The surface covered by this nanobody had two parts: a largely hydrophobic patch of strand residues and, beside it, a helical stretch and loops that mixed polar and nonpolar side chains. It belonged to a nuclear transport factor 2 family protein from Brevundimonas. All structures and changes in binding described here were computed, not measured.

Target sequence: MIAAALISALTVCEPGAVARTAAEAVDAFMAAYNARDLAAAEAVISPGARIGLGAGLQMTGADLIGNYRTHIFLTEPAYVMRPLQQLAVGDTVAQTEAFTGGPQGTFTGLTVYRVKDGCIVEMSVNT

Starting nanobody, numbered sequentially rather than by an antibody scheme: QVQLVESGGGLVQAGGSLRLSCAASGSTFSIYLMGWYRQAPGKERELVAAIIIGGRIKYADSVKGRFTISRDNAKNTVYLQMNSLKPEDTAVYYCNFGKALNPKLPRFGIDYWGKGTPVTVSS

A model of the two together, with the target as the first chain:
Amino acid sequence: MIAAALISALTVCEPGAVARTAAEAVDAFMAAYNARDLAAAEAVISPGARIGLGAGLQMTGADLIGNYRTHIFLTEPAYVMRPLQQLAVGDTVAQTEAFTGGPQGTFTGLTVYRVKDGCIVEMSVNT
Amino acid sequence: QVQLVESGGGLVQAGGSLRLSCAASGSTFSIYLMGWYRQAPGKERELVAAIIIGGRIKYADSVKGRFTISRDNAKNTVYLQMNSLKPEDTAVYYCNFGKALNPKLPRFGIDYWGKGTPVTVSS
Repeated sequence: MIAAALISALTVCEPGAVARTAAEAVDAFMAAYNARDLAAAEAVISPGARIGLGAGLQMTGADLIGNYRTHIFLTEPAYVMRPLQQLAVGDTVAQTEAFTGGPQGTFTGLTVYRVKDGCIVEMSVNT
Repeated sequence: QVQLVESGGGLVQAGGSLRLSCAASGSTFSIYLMGWYRQAPGKERELVAAIIIGGRIKYADSVKGRFTISRDNAKNTVYLQMNSLKPEDTAVYYCNFGKALNPKLPRFGIDYWGKGTPVTVSS
């Protein structure tokens, strides 16, 4: 009856580790990214998360974690993501974010997150 | 969608040299990183050298001054010239290309890996 099969797919985001709101999950993701803490990032991003990048472009949470492992967390230590404003309603978080220290300079984006059982399962990235 | 073909590995005596090549084919638009990783038996895979968008180059401390990474932008090919090789350089060397799916969002990329090319440095 309980969707245990759905929970078993959370090998990277572990349900029951910390009870948290959608806003708290997004805050944990920001903290993990800026601390270059790969394990913490894996603990908040579902590997099956759908990440929309505009123009029909899409990647998965697993793709994102892989790129953190090989690139951002390893080769771009100055590239940081700073939350600016956050609005949370239920499982949805809309957040403006400033990106600094990267190869394309400073810019601001809007990301809409969806969170389920404390795990990010969707991002829509807008710039 | 990116296929990576590595070459140039083999057996060499300590103090010798090897030159590794890795060519990308398929959809190579928005490549932001070209690099080499290595994995010795019983060890974690580690960065050796990378060329990052904007031309910045990063080397592992253990190879600085001995290894040189370079690229041919027209061919989407990365090279690793390995000089003064030591037995400690024995590993499987993997080519890695990072591709940005949206060029405006380089923090959102996919990594492609070669199958690896073994390098053995005998004493």

At the start, the binder's CDR3 laid L101, L105 and F108 against the strand patch around target L53 and V125. Its framework, CDR1 and CDR2 met the target mainly between N67 and E76. Each mutant was made from the running best, initially this design.

The first mutant, L105N, replaced a CDR3 leucine that rested against target L53 and V125. All told, the variant was predicted to bind more weakly. Its placement was uncertain, but a polar amide plausibly made a poor partner for these aliphatic side chains.

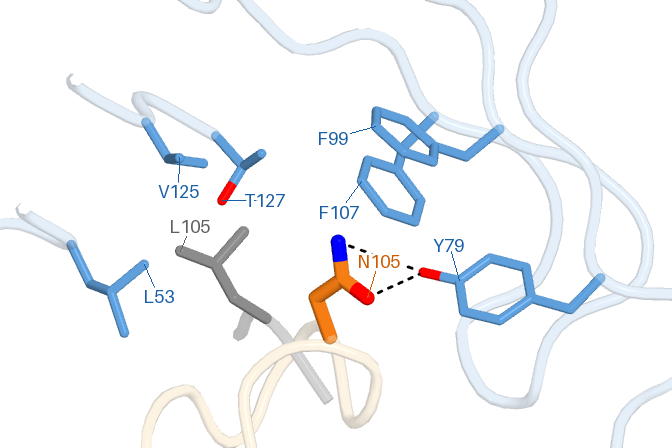
Binder L105N, with the old side chain in gray, the new one in orange, and target residues including L53, F99 and V125 in blue. Each close-up shows one of several predicted models, with close polar atoms joined by dashes; the text follows the consensus of the predictions, so the two can differ.

L105A cut the same leucine back to a methyl group. With the running best as the baseline, it lowered predicted affinity. No reliable pose emerged, though alanine was probably too short to bridge target L53 and V125.

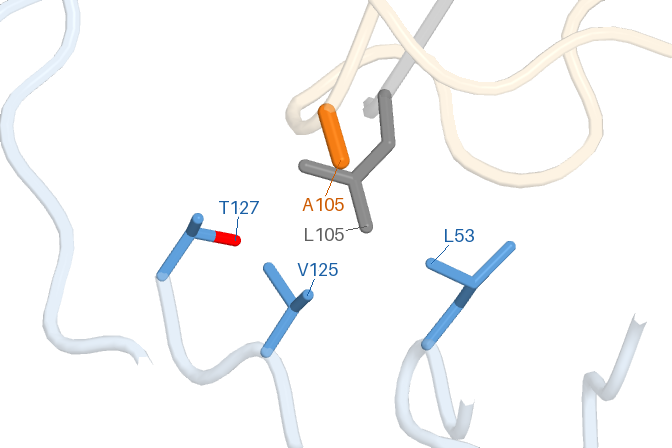
Binder L105A with target L53, V125 and T127.

N96D put an acid at the base of CDR3, where the asparagine only grazed target T70. When it was modeled, the complex was greatly destabilized. The aspartate could not be placed with confidence, and so light an original contact did not explain the loss. A charge in a partly enclosed site may have been costly.

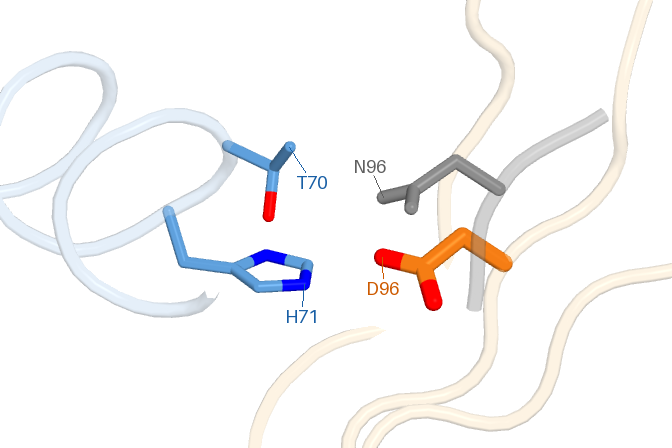
Binder N96D with target T70 and H71.

D111R reversed the charge of a CDR3 residue that hydrogen-bonded to target T70 and the backbone of target N67. Adding it to the binder was expected to make binding much weaker. The new contacts were unresolved, but a long, positively charged side chain may have been hard to accommodate against the helix.

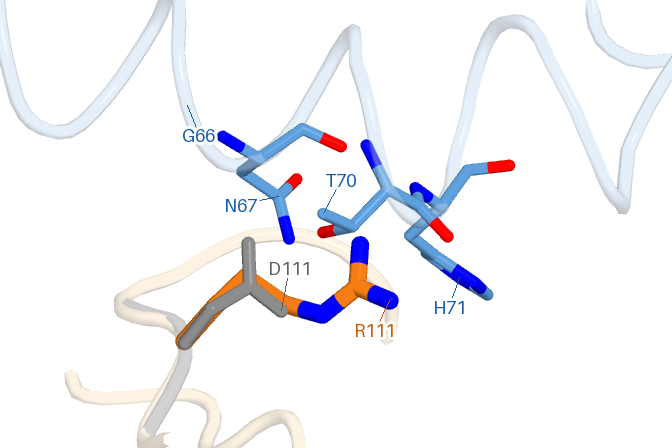
Binder D111R laid onto the earlier design's pose, with target G66, N67, T70 and H71.

L105Y brought an aromatic ring to the leucine's site on target L53 and V125. The substitution reduced predicted affinity. The tyrosine lay against target F107, V125 and N126 and hydrogen-bonded to N126, but it left L53, and binder N102 lost contact with target L57. The new bond apparently did not repay the disturbed packing.

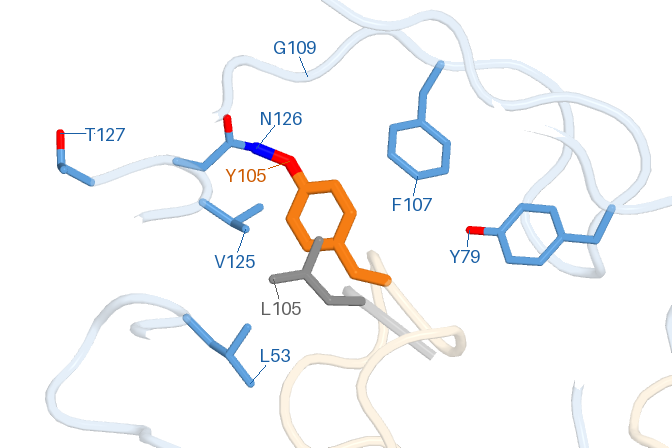
Binder L105Y with target residues including L53, F107, V125 and N126.

R107P replaced a CDR3 arginine that lay against target Y79 and F99. Relative to the running best, predicted binding deteriorated. The model offered no dependable arrangement; proline may have constrained the loop unfavorably or removed a useful backbone NH.

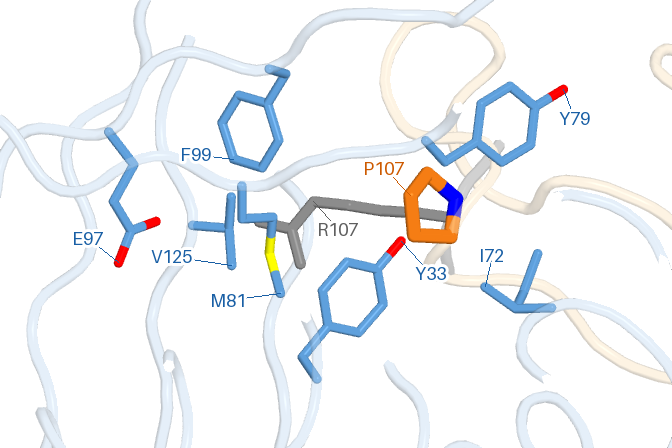
Binder R107P with target residues including Y33, I72, Y79 and F99.

N102H altered a CDR3 asparagine that hydrogen-bonded to the backbone of target L53 and touched target L57. All told, this variant was predicted to bind far more weakly. Its geometry remained uncertain, but the bulkier ring perhaps could not reproduce the amide's fit against the strand.

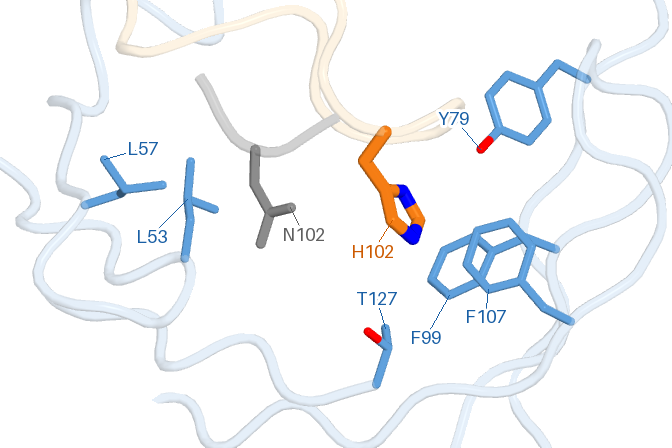
Binder N102H laid onto the earlier design's pose, with target residues including L53, L57 and T127.

P103L exchanged a proline in the binder's CDR3 that made only glancing contact with target Q104. Against the running best, it lowered computed affinity. The leucine's backbone hydrogen-bonded to Q104, while binder L47 lost its contact with target L74. The proline may have mattered more for shaping the loop than for touching the target.

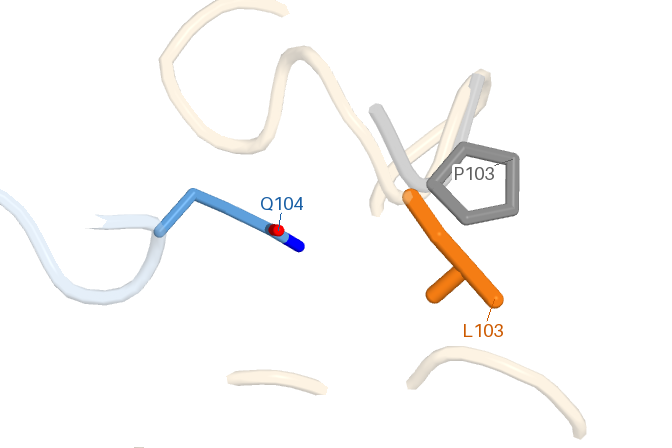
Binder P103L with target Q104.

F108S removed a CDR3 ring nestled among target I51, L53, M59, L64 and V125. In the model, the complex was severely destabilized. No trustworthy pose was found, but a small polar serine would likely have left that hydrophobic pocket unfilled.

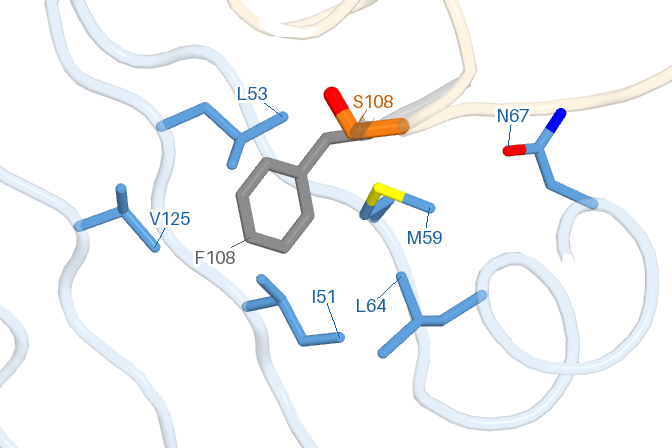
Binder F108S laid onto the earlier design's pose, with target residues including I51, L53, M59, L64 and V125.

R107Q swapped the binder arginine beside target Y79 and F99 for a shorter, neutral amide. Adding it was expected to make binding tighter, and the mutant became the running best. The glutamine lightly brushed target Y33, L64, N67, Y68, I72, Y79 and F99. Binder L105 gained contact with target F107, and binder P106 with target Y79 and P103, although binder F108 lost target I51. An uncharged side chain that left the backbone unconstrained probably suited this largely nonpolar hollow and let its neighbors settle.

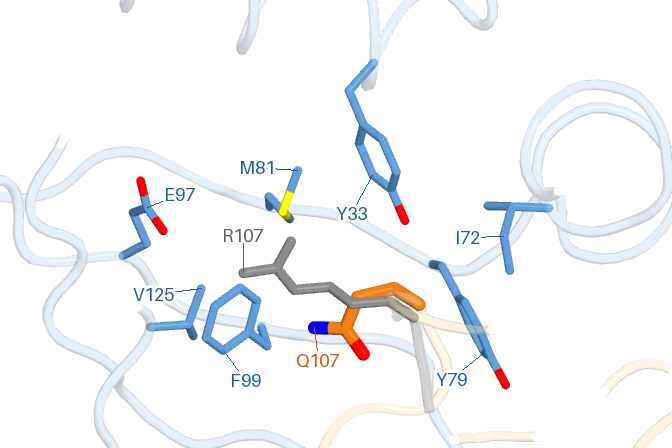
Binder R107Q with target residues including Y33, I72, Y79 and F99.

On that background, L101F enlarged a CDR3 leucine that sat against target L53 and M59. The substitution sharply reduced predicted affinity. The ring's position could not be established, but the result suggested a site sensitive to shape as well as hydrophobicity.

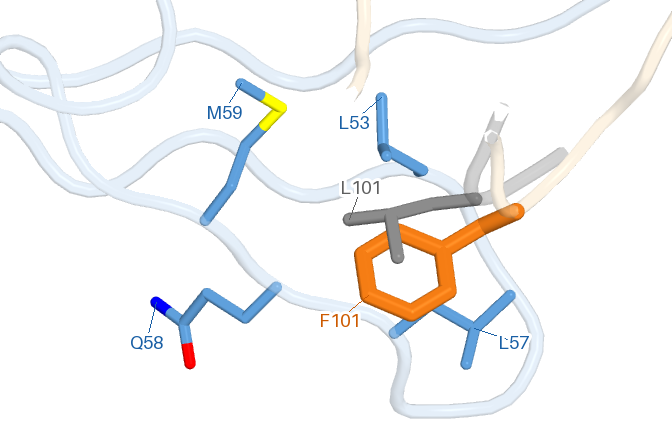
Binder L101F with target L53, L57, Q58 and M59.

L105G deleted a binder side chain that by then touched target L53, F99, F107 and V125. Relative to the running best, predicted binding deteriorated badly, with no settled pose. Lost packing and a more flexible loop were both likely causes. Taken with asparagine, alanine and tyrosine, glycine pointed to a preference for a medium-sized aliphatic residue here.

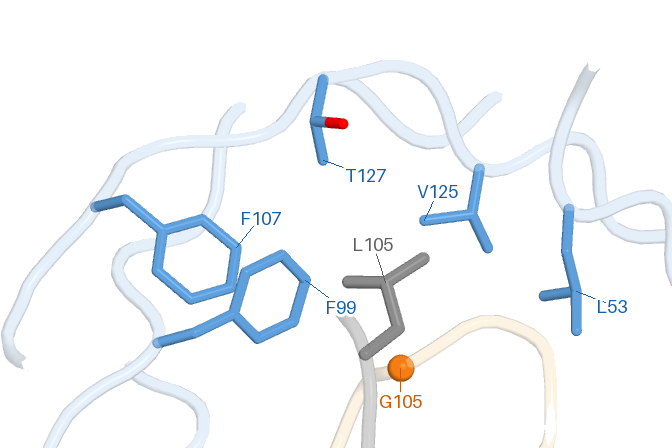
Binder L105G laid onto the earlier design's pose, with target L53, F99, F107, V125 and T127.

G98F added a ring where a CDR3 glycine scarcely reached target H71. All told, the variant was predicted to bind more strongly, and it was carried forward with R107Q. The phenylalanine lay against target N67 and H71. Binder Y32 left those residues to hydrogen-bond with target E76 and touch target P103. Target H71 also lost contact with binder L33 and gained a hydrogen bond with binder Y37. The ring probably filled spare room over the helix, though the surrounding rearrangement may have contributed.

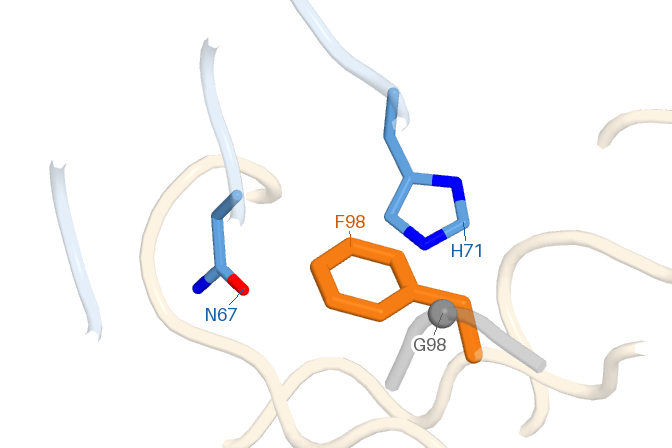
Binder G98F with target N67 and H71.

L33A/A100L/D111M changed three binder residues together. In CDR1, L33 had touched target T75; in CDR3, A100 had no persistent contact, and D111 by then hydrogen-bonded to target H71. With the running best as the baseline, the combination raised predicted affinity, and all three mutations were kept. M111 lay along target G66, T70 and H71, A33 just reached H71, and L100 found no lasting partner. Binder K58 gained packing against target T75, while binder Y37 lost target H71 and binder P106 lost target I72. Neutral, flexible methionine may have suited the helix where arginine had not, but no single mutation could be credited.

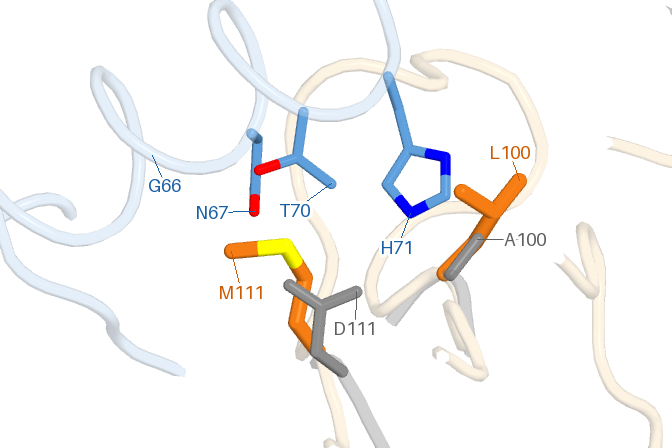
Binder D111M and A100L with target G66, N67, T70 and H71.

R56L replaced a CDR2 arginine that formed a salt bridge with target E76 and hydrogen-bonded to the backbone of target T75. When it was modeled, the complex was strongly destabilized. The binder adopted a different pose, with the leucine merely skimming target I72. The arginine's polar contacts had probably helped fix the binder's orientation.

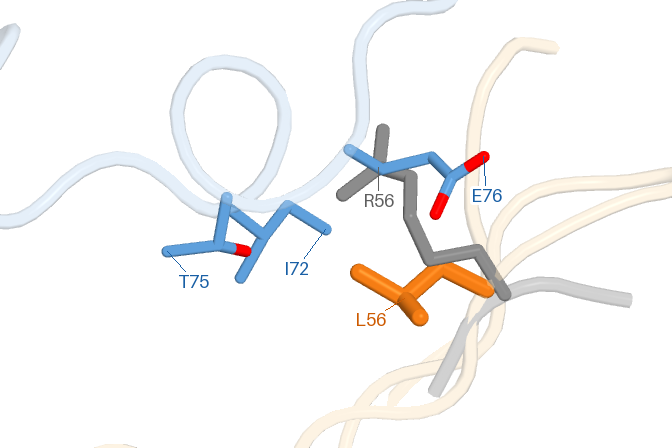
Binder R56L, with the old binder laid onto the new pose, beside target I72, T75 and E76.

Y32S/K104W/L105T altered CDR1 and CDR3 at once. Binder Y32 had hydrogen-bonded to target E76 and touched target P103. Binder K104 had met target F107 and bonded through its backbone to target Y79, while binder L105 lay against target F99, F107 and T127. Adding these mutations was expected to make binding much weaker. S32 had no stable contact, W104 kept only F107, and T105 kept only F99. Among other shifts, binder R56 lost its bond to the backbone of target T75, and binder I53 gained contact with target Y79. Shrinking two contacting side chains was a plausible cause, but the three effects could not be separated.

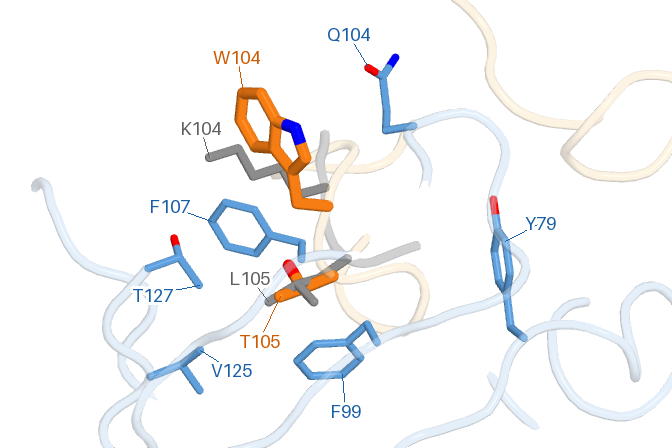
Binder L105T and K104W with target residues including Y79, F99, F107 and T127.

P106S replaced a CDR3 proline seated against target Y79 and P103. Relative to the running best, predicted binding deteriorated. The serine made a backbone hydrogen bond to Y79, and binder P103 made one to target Q104, but the proline's packing disappeared and binder Q107 lost its own bond to Y79. The ring's shape and rigidity were apparently worth more than the new bonds.

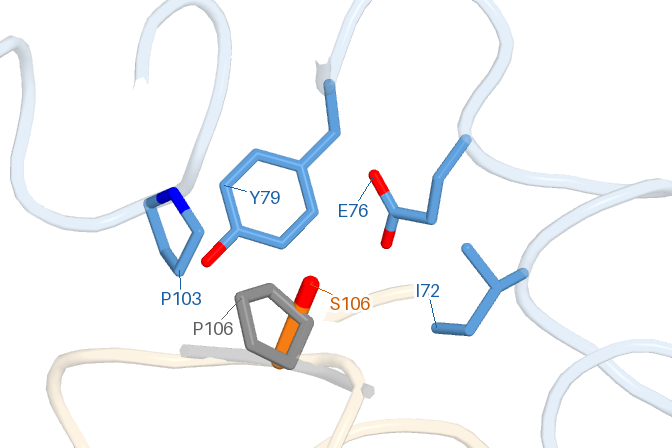
Binder P106S with target I72, E76, Y79 and P103.

The best design overall carried L33A/G98F/A100L/R107Q/D111M. It was predicted to bind far better than the starting nanobody, and its interface was modeled with confidence.

Final sequence: QVQLVESGGGLVQAGGSLRLSCAASGSTFSIYAMGWYRQAPGKERELVAAIIIGGRIKYADSVKGRFTISRDNAKNTVYLQMNSLKPEDTAVYYCNFFKLLNPKLPQFGIMYWGKGTPVTVSS

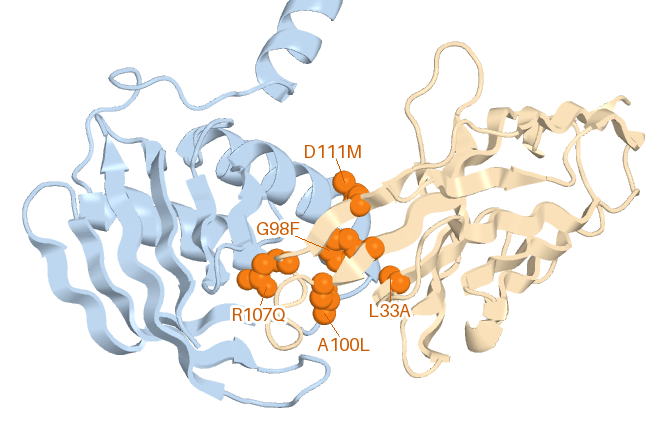
The whole final complex, with the target in pale blue, the binder in pale orange, and side chains that differ from the start as orange spheres.

On the target's strands, the predictions favored closely fitted hydrophobic side chains from CDR3: F108 in the pocket of target I51, L53, M59, L64 and V125, L101 on target L53, and L105 on target F99, F107 and T127. Within that loop they favored prolines at 103 and 106 and neutral amides at 96, 102 and 107, which in the final model hydrogen-bonded to target H71, T127 and Y79, respectively. Along the helical stretch, they favored an aromatic ring at binder position 98 over target N67 and H71, and an arginine at binder position 56 paired with target E76. Binder Y37 and W113, never varied, covered target T70 alongside binder M111, which was supported only in combination with L33A and A100L.

The binder changes that the predictions argued against were small or polar replacements at 105 and 108, aromatic ones at 101, 102 and 105, an acid at 96, arginine at 111, proline at 107, and removal of either CDR3 proline or the CDR2 salt bridge. A new hydrogen bond that came at the expense of existing packing was repeatedly a poor trade in these models.